The target was a lipoprotein from the Pseudomonas syringae group, or possibly one domain of it. The site was a face of beta strands, with a helical stretch beside it, and the binder was a nanobody.

Target sequence: MEFSGWAIDTANQDAPKEIRLRLSGYKGTPTTFKDPVIVDRPDLVKVFNNEKLLKTGFALKADLSPLESGGYSVVIEIPGTTSSTLCQTKVLLVIE

Starting nanobody: QVQLQESGGGLVQAGSSLRLACAATGSTSGINAMGWYRQAPGKQRGMVAIITSSGYTKYADSVKGRFTISRDNAKNTVYLQMNSLKPEDTATYYCHARKEFGGRVGGLNGYYWGQGTQVTVSS

Computed backbone of the complex, before any changes:
């Protein structure tokens, strides 16, 4: 399954160095997907008037076959040195 | 959740103009880009024009200078003014919308398509 989205490192007002996608089910630990393809977002550059935000879009192909059936919350993770920043997407993914 | 309805297609002579419209209804909050794609028989669907809520526009090279995309945010409607039409512009034209889910600093994209409107340009 392919996910598309965007993320901003607000601490540096810059594109994040790393973007992860986290799927959190009813129980168990969240499943994390890494290394998305980076996509240009010139519209975000214009919105924020900041050229540093060009590379803030992403696309990620995730293999969901290991996941159990059920509902999963979809969260964008921006890793930091001591903790991650989490962006709630309000998307519920339902796996058959 | 989001419905896109195209209008304004038809059969015209080469050199003529047409104006397409696409109205978005339903859960339209969070739509931040709308546009037009087209597909001729036996070909892949390709981008024609996109406009964002910030006013950023992008056009396919084949239509630059001839087509103009615009939007009416109050009506959640985008328009494609197509001038100097050529037979190679013949295609089904699909409205497209991008909706963002999440906060201002990160989120996911959802994509929506209309049913399409036929544009036929005869020589």

Every structure and effect described here was computed, and none was confirmed by experiment. Numbering runs sequentially along each chain and follows no antibody scheme.

The nanobody initially laid its CDR3 loop along the target's strand from Ser4 to Ile8, while CDR2 met the helical stretch around Asp43. Each candidate was built on, and compared with, the template, meaning the best design so far. Changed residues always belong to the binder, and the residues they touch belong to the target.

The first candidate changed serine 54 to threonine, phenylalanine 101 to leucine and glycine 102 to alanine. Ser54 had hydrogen bonded through backbone to Lys46, Phe101 had rested on Val91, and Gly102 had paired its backbone with Thr89. The predicted effect was strongly negative, with no reliable placement on the target. Losing the ring or crowding the backbone pairing could explain this.

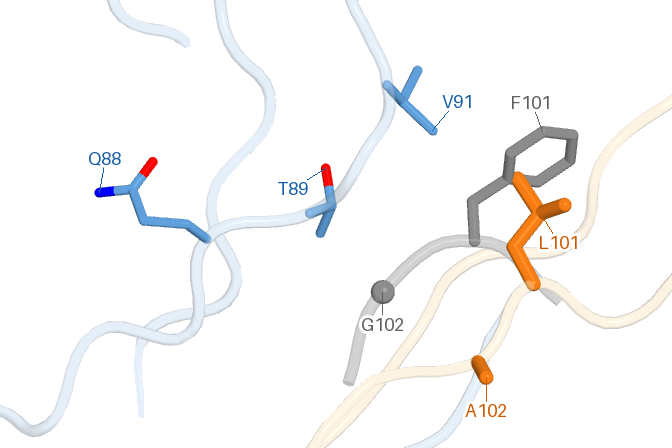
Phenylalanine 101 to leucine and glycine 102 to alanine near Thr89 and Val91, with old side chains gray, new ones orange and target residues blue. Each close-up shows one of several predicted models, with close polar atoms joined by dashes; some don't hold up in repeat predictions, and the text doesn't count them.

Next came tyrosine 56 to arginine, phenylalanine 101 to asparagine and glycine 106 to tyrosine. Tyr56 had leaned on Pro42 and Asp43, Phe101 on Val91, and Gly106 had grazed Trp6, Ala7, Ile76 and Cys87. By the model, binding became far less likely, and no dependable pose emerged. Two packing rings were gone, and the new one may have lacked room.

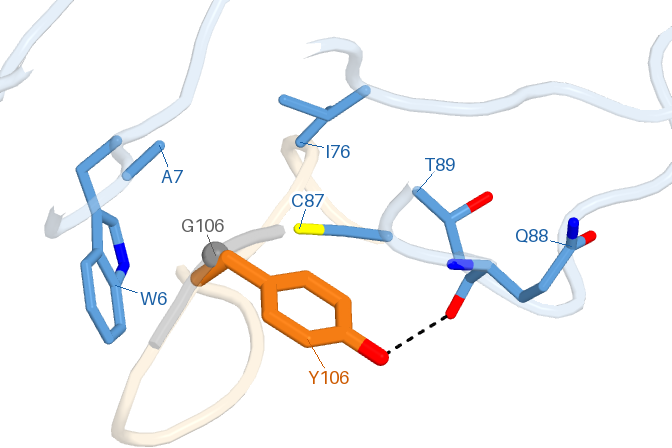
Glycine 106 to tyrosine among Trp6, Ala7, Ile76 and Cys87.

The third candidate combined glycine 102 to serine, valine 105 to methionine and glycine 106 to leucine. Gly102 had bonded to Thr89, Val105 had paired with the Ile8 backbone and touched Thr10, and Gly106 had lain near Ala7. The predicted effect was large and negative, leaving the pose uncertain. Side chains at the former glycines may have held the loop off the strands.

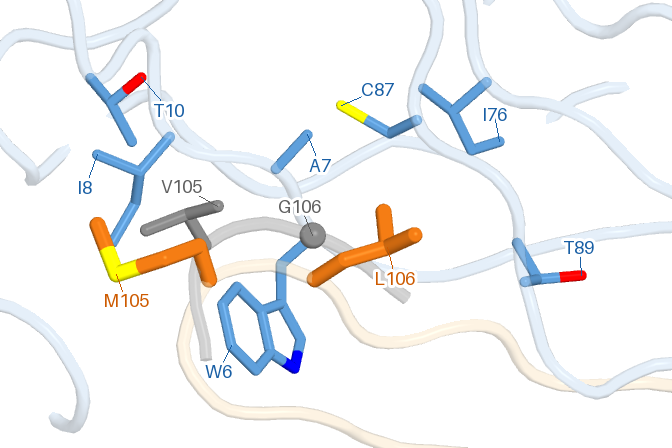
Valine 105 to methionine and glycine 106 to leucine beside Trp6, Ile8, Thr10 and Cys87.

Another changed tyrosine 56 to phenylalanine, leucine 108 to lysine and asparagine 109 to alanine. Tyr56 had covered Pro42 and Asp43, Leu108 had nestled among Phe58, Val74, Thr89 and Val91, and Asn109 had hydrogen bonded to Ser4. This candidate was much less likely to bind, by the model, which could not place it with confidence. A charge in Leu108's largely nonpolar pocket was a plausible cause.

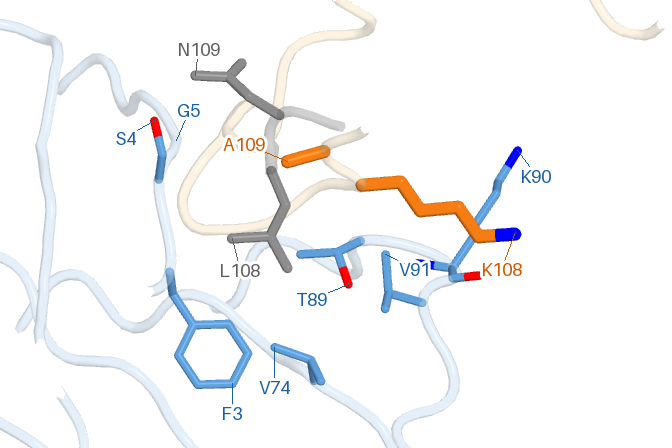
Leucine 108 to lysine and asparagine 109 to alanine, laid onto the template's pose near Ser4, Val74 and Val91.

Tyrosine 56 to lysine was then tried with valine 105 to alanine and glycine 107 to methionine. The old residues had met Pro42 and Asp43, Ile8 and Thr10, and the Trp6 backbone, respectively. A strongly negative effect was predicted, without a settled pose. Methionine may have obstructed the close approach to Trp6, though the other changes also removed packing surface.

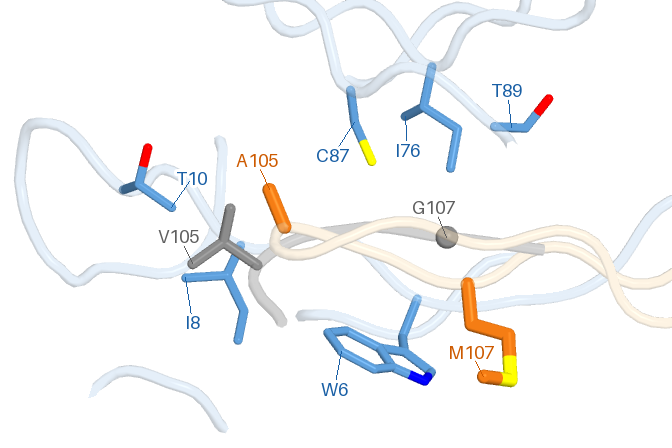
Valine 105 to alanine and glycine 107 to methionine near Trp6, Ile8 and Thr10.

The sixth candidate changed alanine 33 to glutamate, in CDR1, and phenylalanine 101 to tyrosine. Ala33 had made no lasting contact, and Phe101 had rested on Val91. By the model, it was more likely to bind, and it became the template. Tyr101 still covered Val91, and Glu33 stayed clear of the target. The binder's Tyr56 gained contact with Lys46, while its Thr52 lost contact with Asp43 and its Arg98 lost a salt bridge to that residue. Tyrosine preserved aromatic packing, but these contacts did not clearly explain the gain.

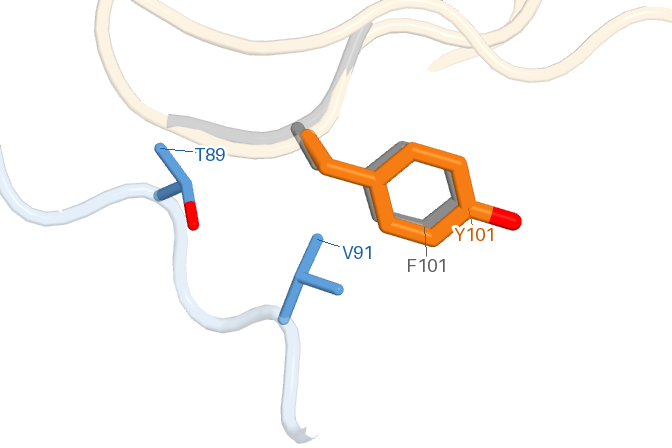
Phenylalanine 101 to tyrosine beside Thr89 and Val91.

Onto this went threonine 57 to isoleucine, glycine 103 to glutamate and valine 105 to arginine. Thr57 had no regular partner, Gly103 had brushed Trp6 and Gln88, and Val105 had met Ile8 and Thr10. The predicted effect was positive, and all three changes joined the template. Arg105 kept valine's contacts, lay against Cys87 and hydrogen bonded to the Leu86 backbone, while the binder's Arg104 gained packing against Phe48. Ile57 made no steady contact and Glu103 only light ones. Arginine's long reach and polar tip may have helped tie the loop to a second strand, although that change was never tested alone.

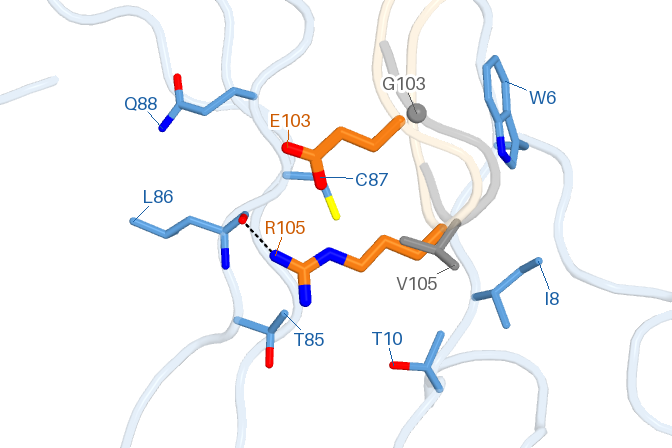
Valine 105 to arginine and glycine 103 to glutamate near Ile8, Thr10, Leu86, Cys87 and Gln88.

The eighth candidate changed glycine 102 to arginine and glycine 106 to tyrosine, at the Thr89 backbone bond and the light contact with Trp6 and Ala7. The model made binding far less likely and found no convincing pose. Both changes added bulk where the loop probably needed to bend or lie close.

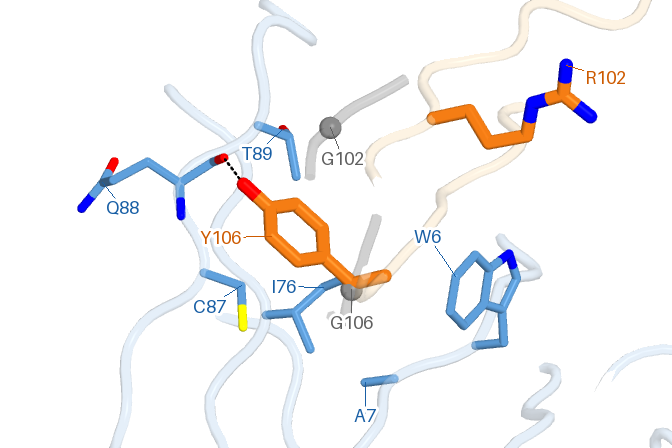
Glycine 106 to tyrosine and glycine 102 to arginine around Trp6, Ala7, Cys87 and Thr89.

Arginine 104 to proline was paired with arginine 105 to proline. Arg104 had touched Phe48 and bonded through backbone to Trp6, while Arg105 had engaged Ile8, Thr10, Leu86 and Cys87. The predicted effect was sharply negative. Pro104 merely rested on Trp6, and Pro105 kept only Ile8 and Cys87. The binder's Gly102 also lost its bond to Thr89, and its Leu108 left Phe3. Proline is rigid and lacks a backbone NH, so the pair probably distorted the loop.

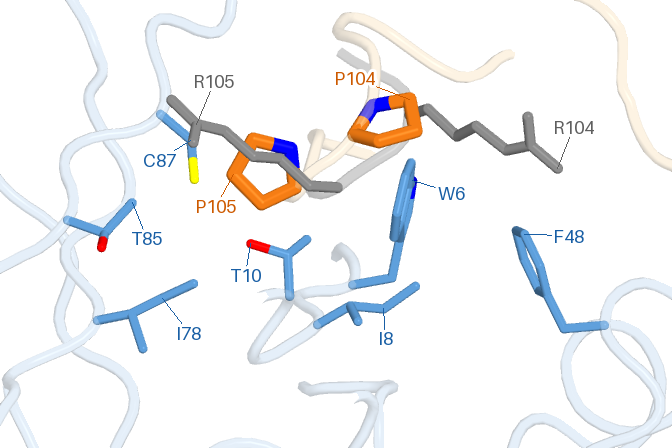
Arginines 104 and 105 to proline near Trp6, Ile8, Phe48 and Cys87.

The tenth candidate changed glutamate 103 to valine and asparagine 109 to glycine. Glu103 had skimmed Trp6, Cys87 and Gln88, and Asn109 had held Ser4 by packing and hydrogen bonds. Binding was much less likely, by the model, and the placement was unreliable. As with alanine earlier, removing the asparagine side chain may have loosened this end of the strand pairing.

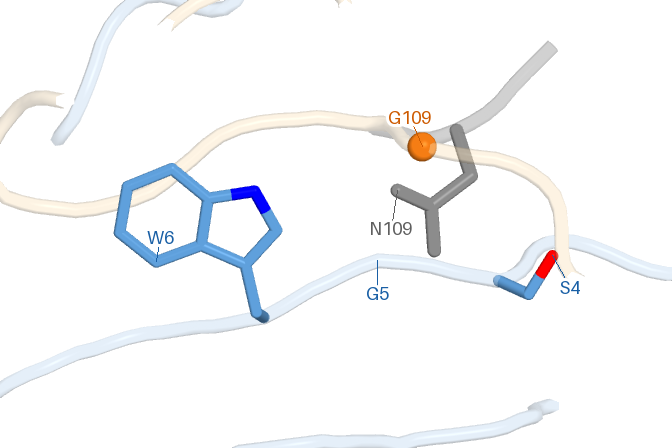
Asparagine 109 to glycine beside Ser4, Gly5 and Trp6.

Then came tyrosine 56 to phenylalanine and glycine 107 to asparagine. Tyr56 had lain against Pro42, Asp43 and Lys46, and Gly107 had paired with the Trp6 backbone. The model predicted a large negative effect and gave no trustworthy pose. Asparagine, like methionine, may not have fitted at 107, but the missing hydroxyl at 56 could also have mattered.

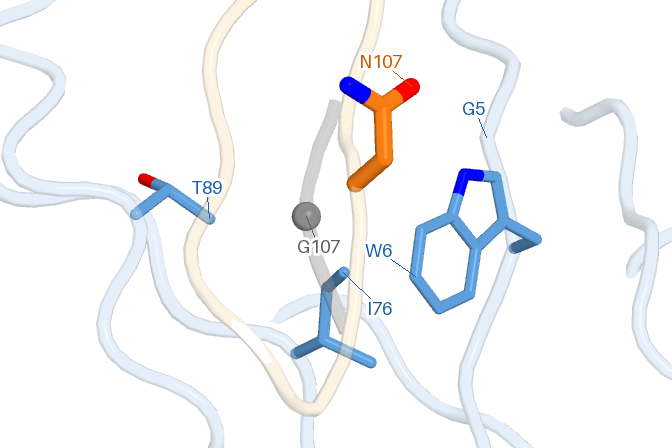
Glycine 107 to asparagine near Gly5, Trp6, Ile76 and Thr89.

The twelfth candidate carried tyrosine 56 to histidine, glutamate 103 to isoleucine and glycine 106 to glutamate. Tyr56 had touched the helical stretch, while the other two had brushed Trp6 and Cys87. It was far less likely to bind, by the model, and adopted a different pose. His56 lost contact, Ile103 packed among Val74, Ile76, Thr89 and Val91, and Glu106 lay along Thr89 to Val91, bonding to the Lys90 backbone. These new contacts apparently could not replace the original arrangement.

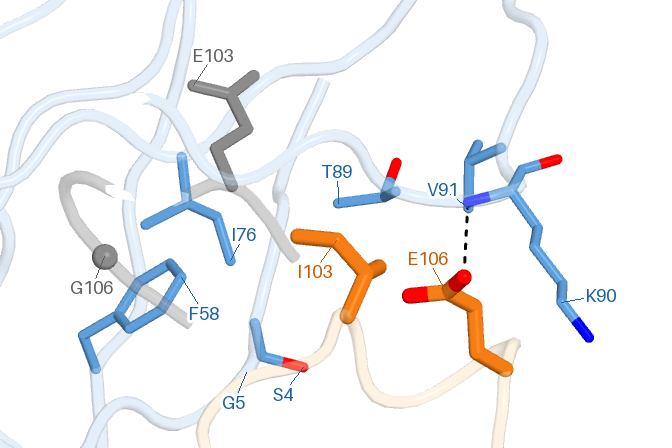
Glutamate 103 to isoleucine and glycine 106 to glutamate near Ile76, Thr89, Lys90 and Val91, with the template laid onto the new pose.

Glycine 102 to glutamate was tried alongside leucine 108 to aspartate. Gly102 had bonded to Thr89, and Leu108 had sat among Phe3, Phe58, Val74, Thr89 and Val91. The predicted effect was heavily negative, with no firm pose. Burying a charge is costly, so aspartate probably suited this pocket no better than lysine had.

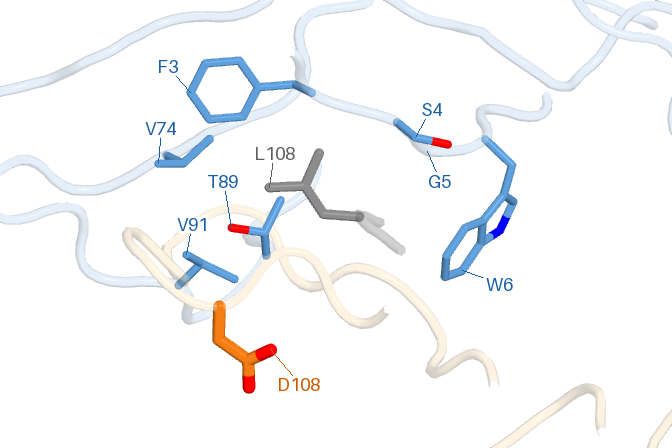
Leucine 108 to aspartate, laid onto the template's pose near Phe3, Val74, Thr89 and Val91.

The fourteenth candidate changed glutamate 100 to valine, glycine 102 to glutamine and arginine 105 to serine. Glu100 had packed against Trp6 and formed a salt bridge with Arg41, Gly102 had paired with Thr89, and Arg105 had spanned Ile8 to Leu86. Modelled binding became much less likely, and the pose was unresolved. Valine could not keep the salt bridge, and serine presumably lacked arginine's reach.

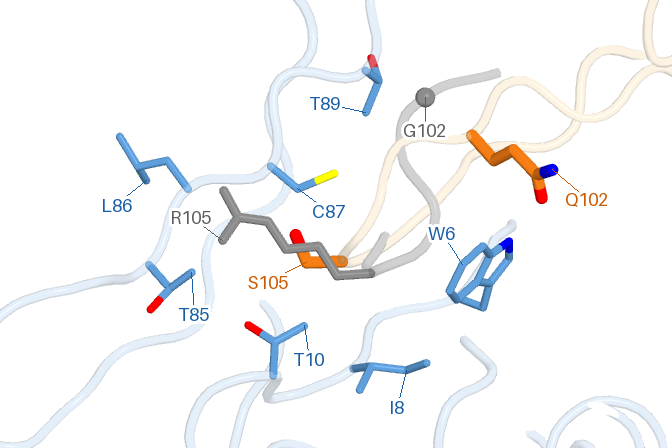
Arginine 105 to serine and glycine 102 to glutamine near Ile8, Leu86, Cys87 and Thr89.

Another combined asparagine 32 to glutamine, leucine 108 to phenylalanine and tyrosine 111 to glutamate. Asn32 had grazed Arg41 and Asp43, Leu108 had occupied the pocket, and Tyr111 had packed and hydrogen bonded against Ser4. The predicted effect was strongly negative. Phe108 additionally reached Leu21 and Ile76, but Gln32 and Glu111 made no lasting contact. The binder's Tyr56, Tyr101 and Gly102 lost Lys46, Val91 and Thr89, respectively, and its Glu100 neared the like-charged Asp43. The larger ring, or the lost hold on Ser4, may have shifted the loop.

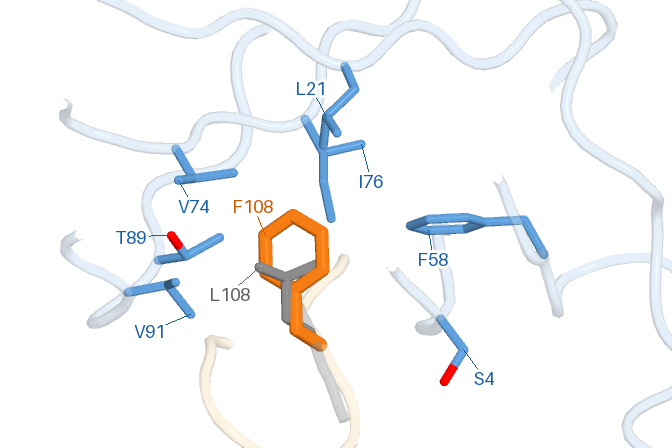
Leucine 108 to phenylalanine among Leu21, Phe58, Val74, Ile76 and Val91.

The sixteenth candidate changed asparagine 32 to isoleucine, serine 54 to aspartate and glycine 106 to serine. All had been marginal contacts: Asn32 with Arg41 and Asp43, Ser54 with Val47, and Gly106 around Trp6 and Ala7. The model judged binding far less likely and settled on no pose. Even a small side chain may have been too much at 106, though the other changes could have contributed.

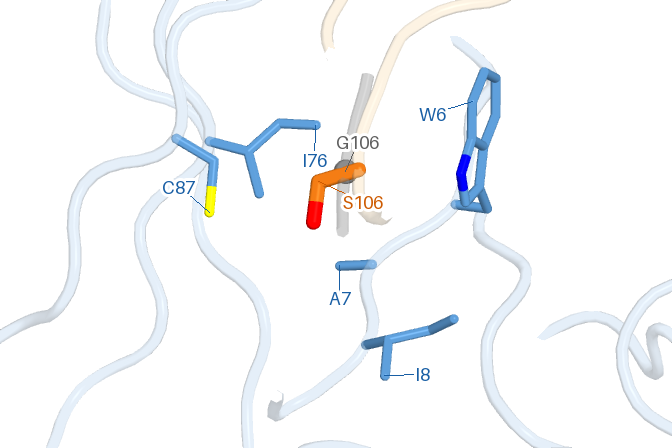
Glycine 106 to serine near Trp6, Ala7, Ile76 and Cys87.

Tyrosine 56 to lysine was also paired with arginine 104 to isoleucine. Tyr56 had covered Pro42, Asp43 and Lys46, and Arg104 had engaged Trp6 and Phe48. The predicted effect was large and negative. Ile104 kept both of those partners, whereas Lys56 made no steady contact and the binder's Tyr111 stopped packing against Ser4. This suggested that losing the ring at 56 was the greater cost.

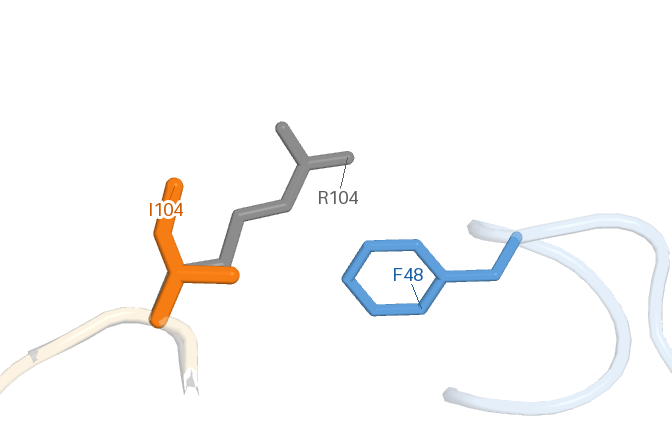
Arginine 104 to isoleucine beside Phe48.

The best design was the seventh candidate, carrying alanine 33 to glutamate, threonine 57 to isoleucine, phenylalanine 101 to tyrosine, glycine 103 to glutamate and valine 105 to arginine. By the model, it was far more likely to bind than the starting nanobody, although its interface was predicted with only moderate confidence.

Final nanobody: QVQLQESGGGLVQAGSSLRLACAATGSTSGINEMGWYRQAPGKQRGMVAIITSSGYIKYADSVKGRFTISRDNAKNTVYLQMNSLKPEDTATYYCHARKEYGERRGGLNGYYWGQGTQVTVSS

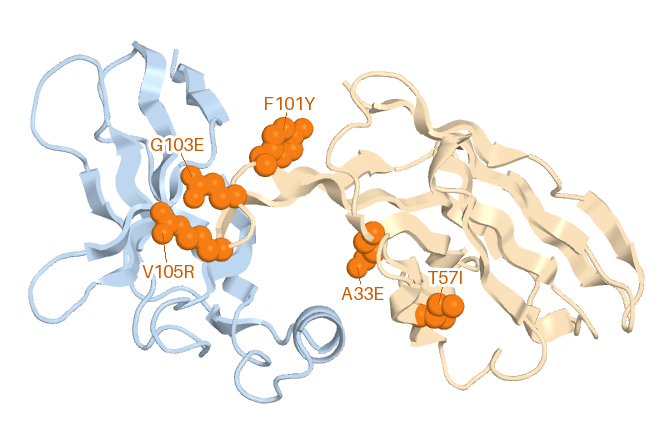
The final complex, with the target pale blue, the binder pale orange and side chains that differ from the start as orange spheres.

The predictions favored a CDR3 that paired its backbone with the target's Ser4, Trp6, Ile8 and Thr89, keeping glycine at binder positions 102, 106 and 107. They favored leucine at 108 in the nonpolar pocket, an aromatic ring at 101 over Val91, and arginine at 105 reaching Leu86 and Cys87. The binder's Asn109 and Tyr111 held Ser4, its Glu100 paired with Arg41, its Arg104 met Trp6 and Phe48, and its Tyr56 covered the helical stretch. Because changes always came in groups, each preference remained an inference. The predictions argued against adding side chains at those glycines, putting charge at 108, placing prolines at 104 and 105, or replacing Tyr56.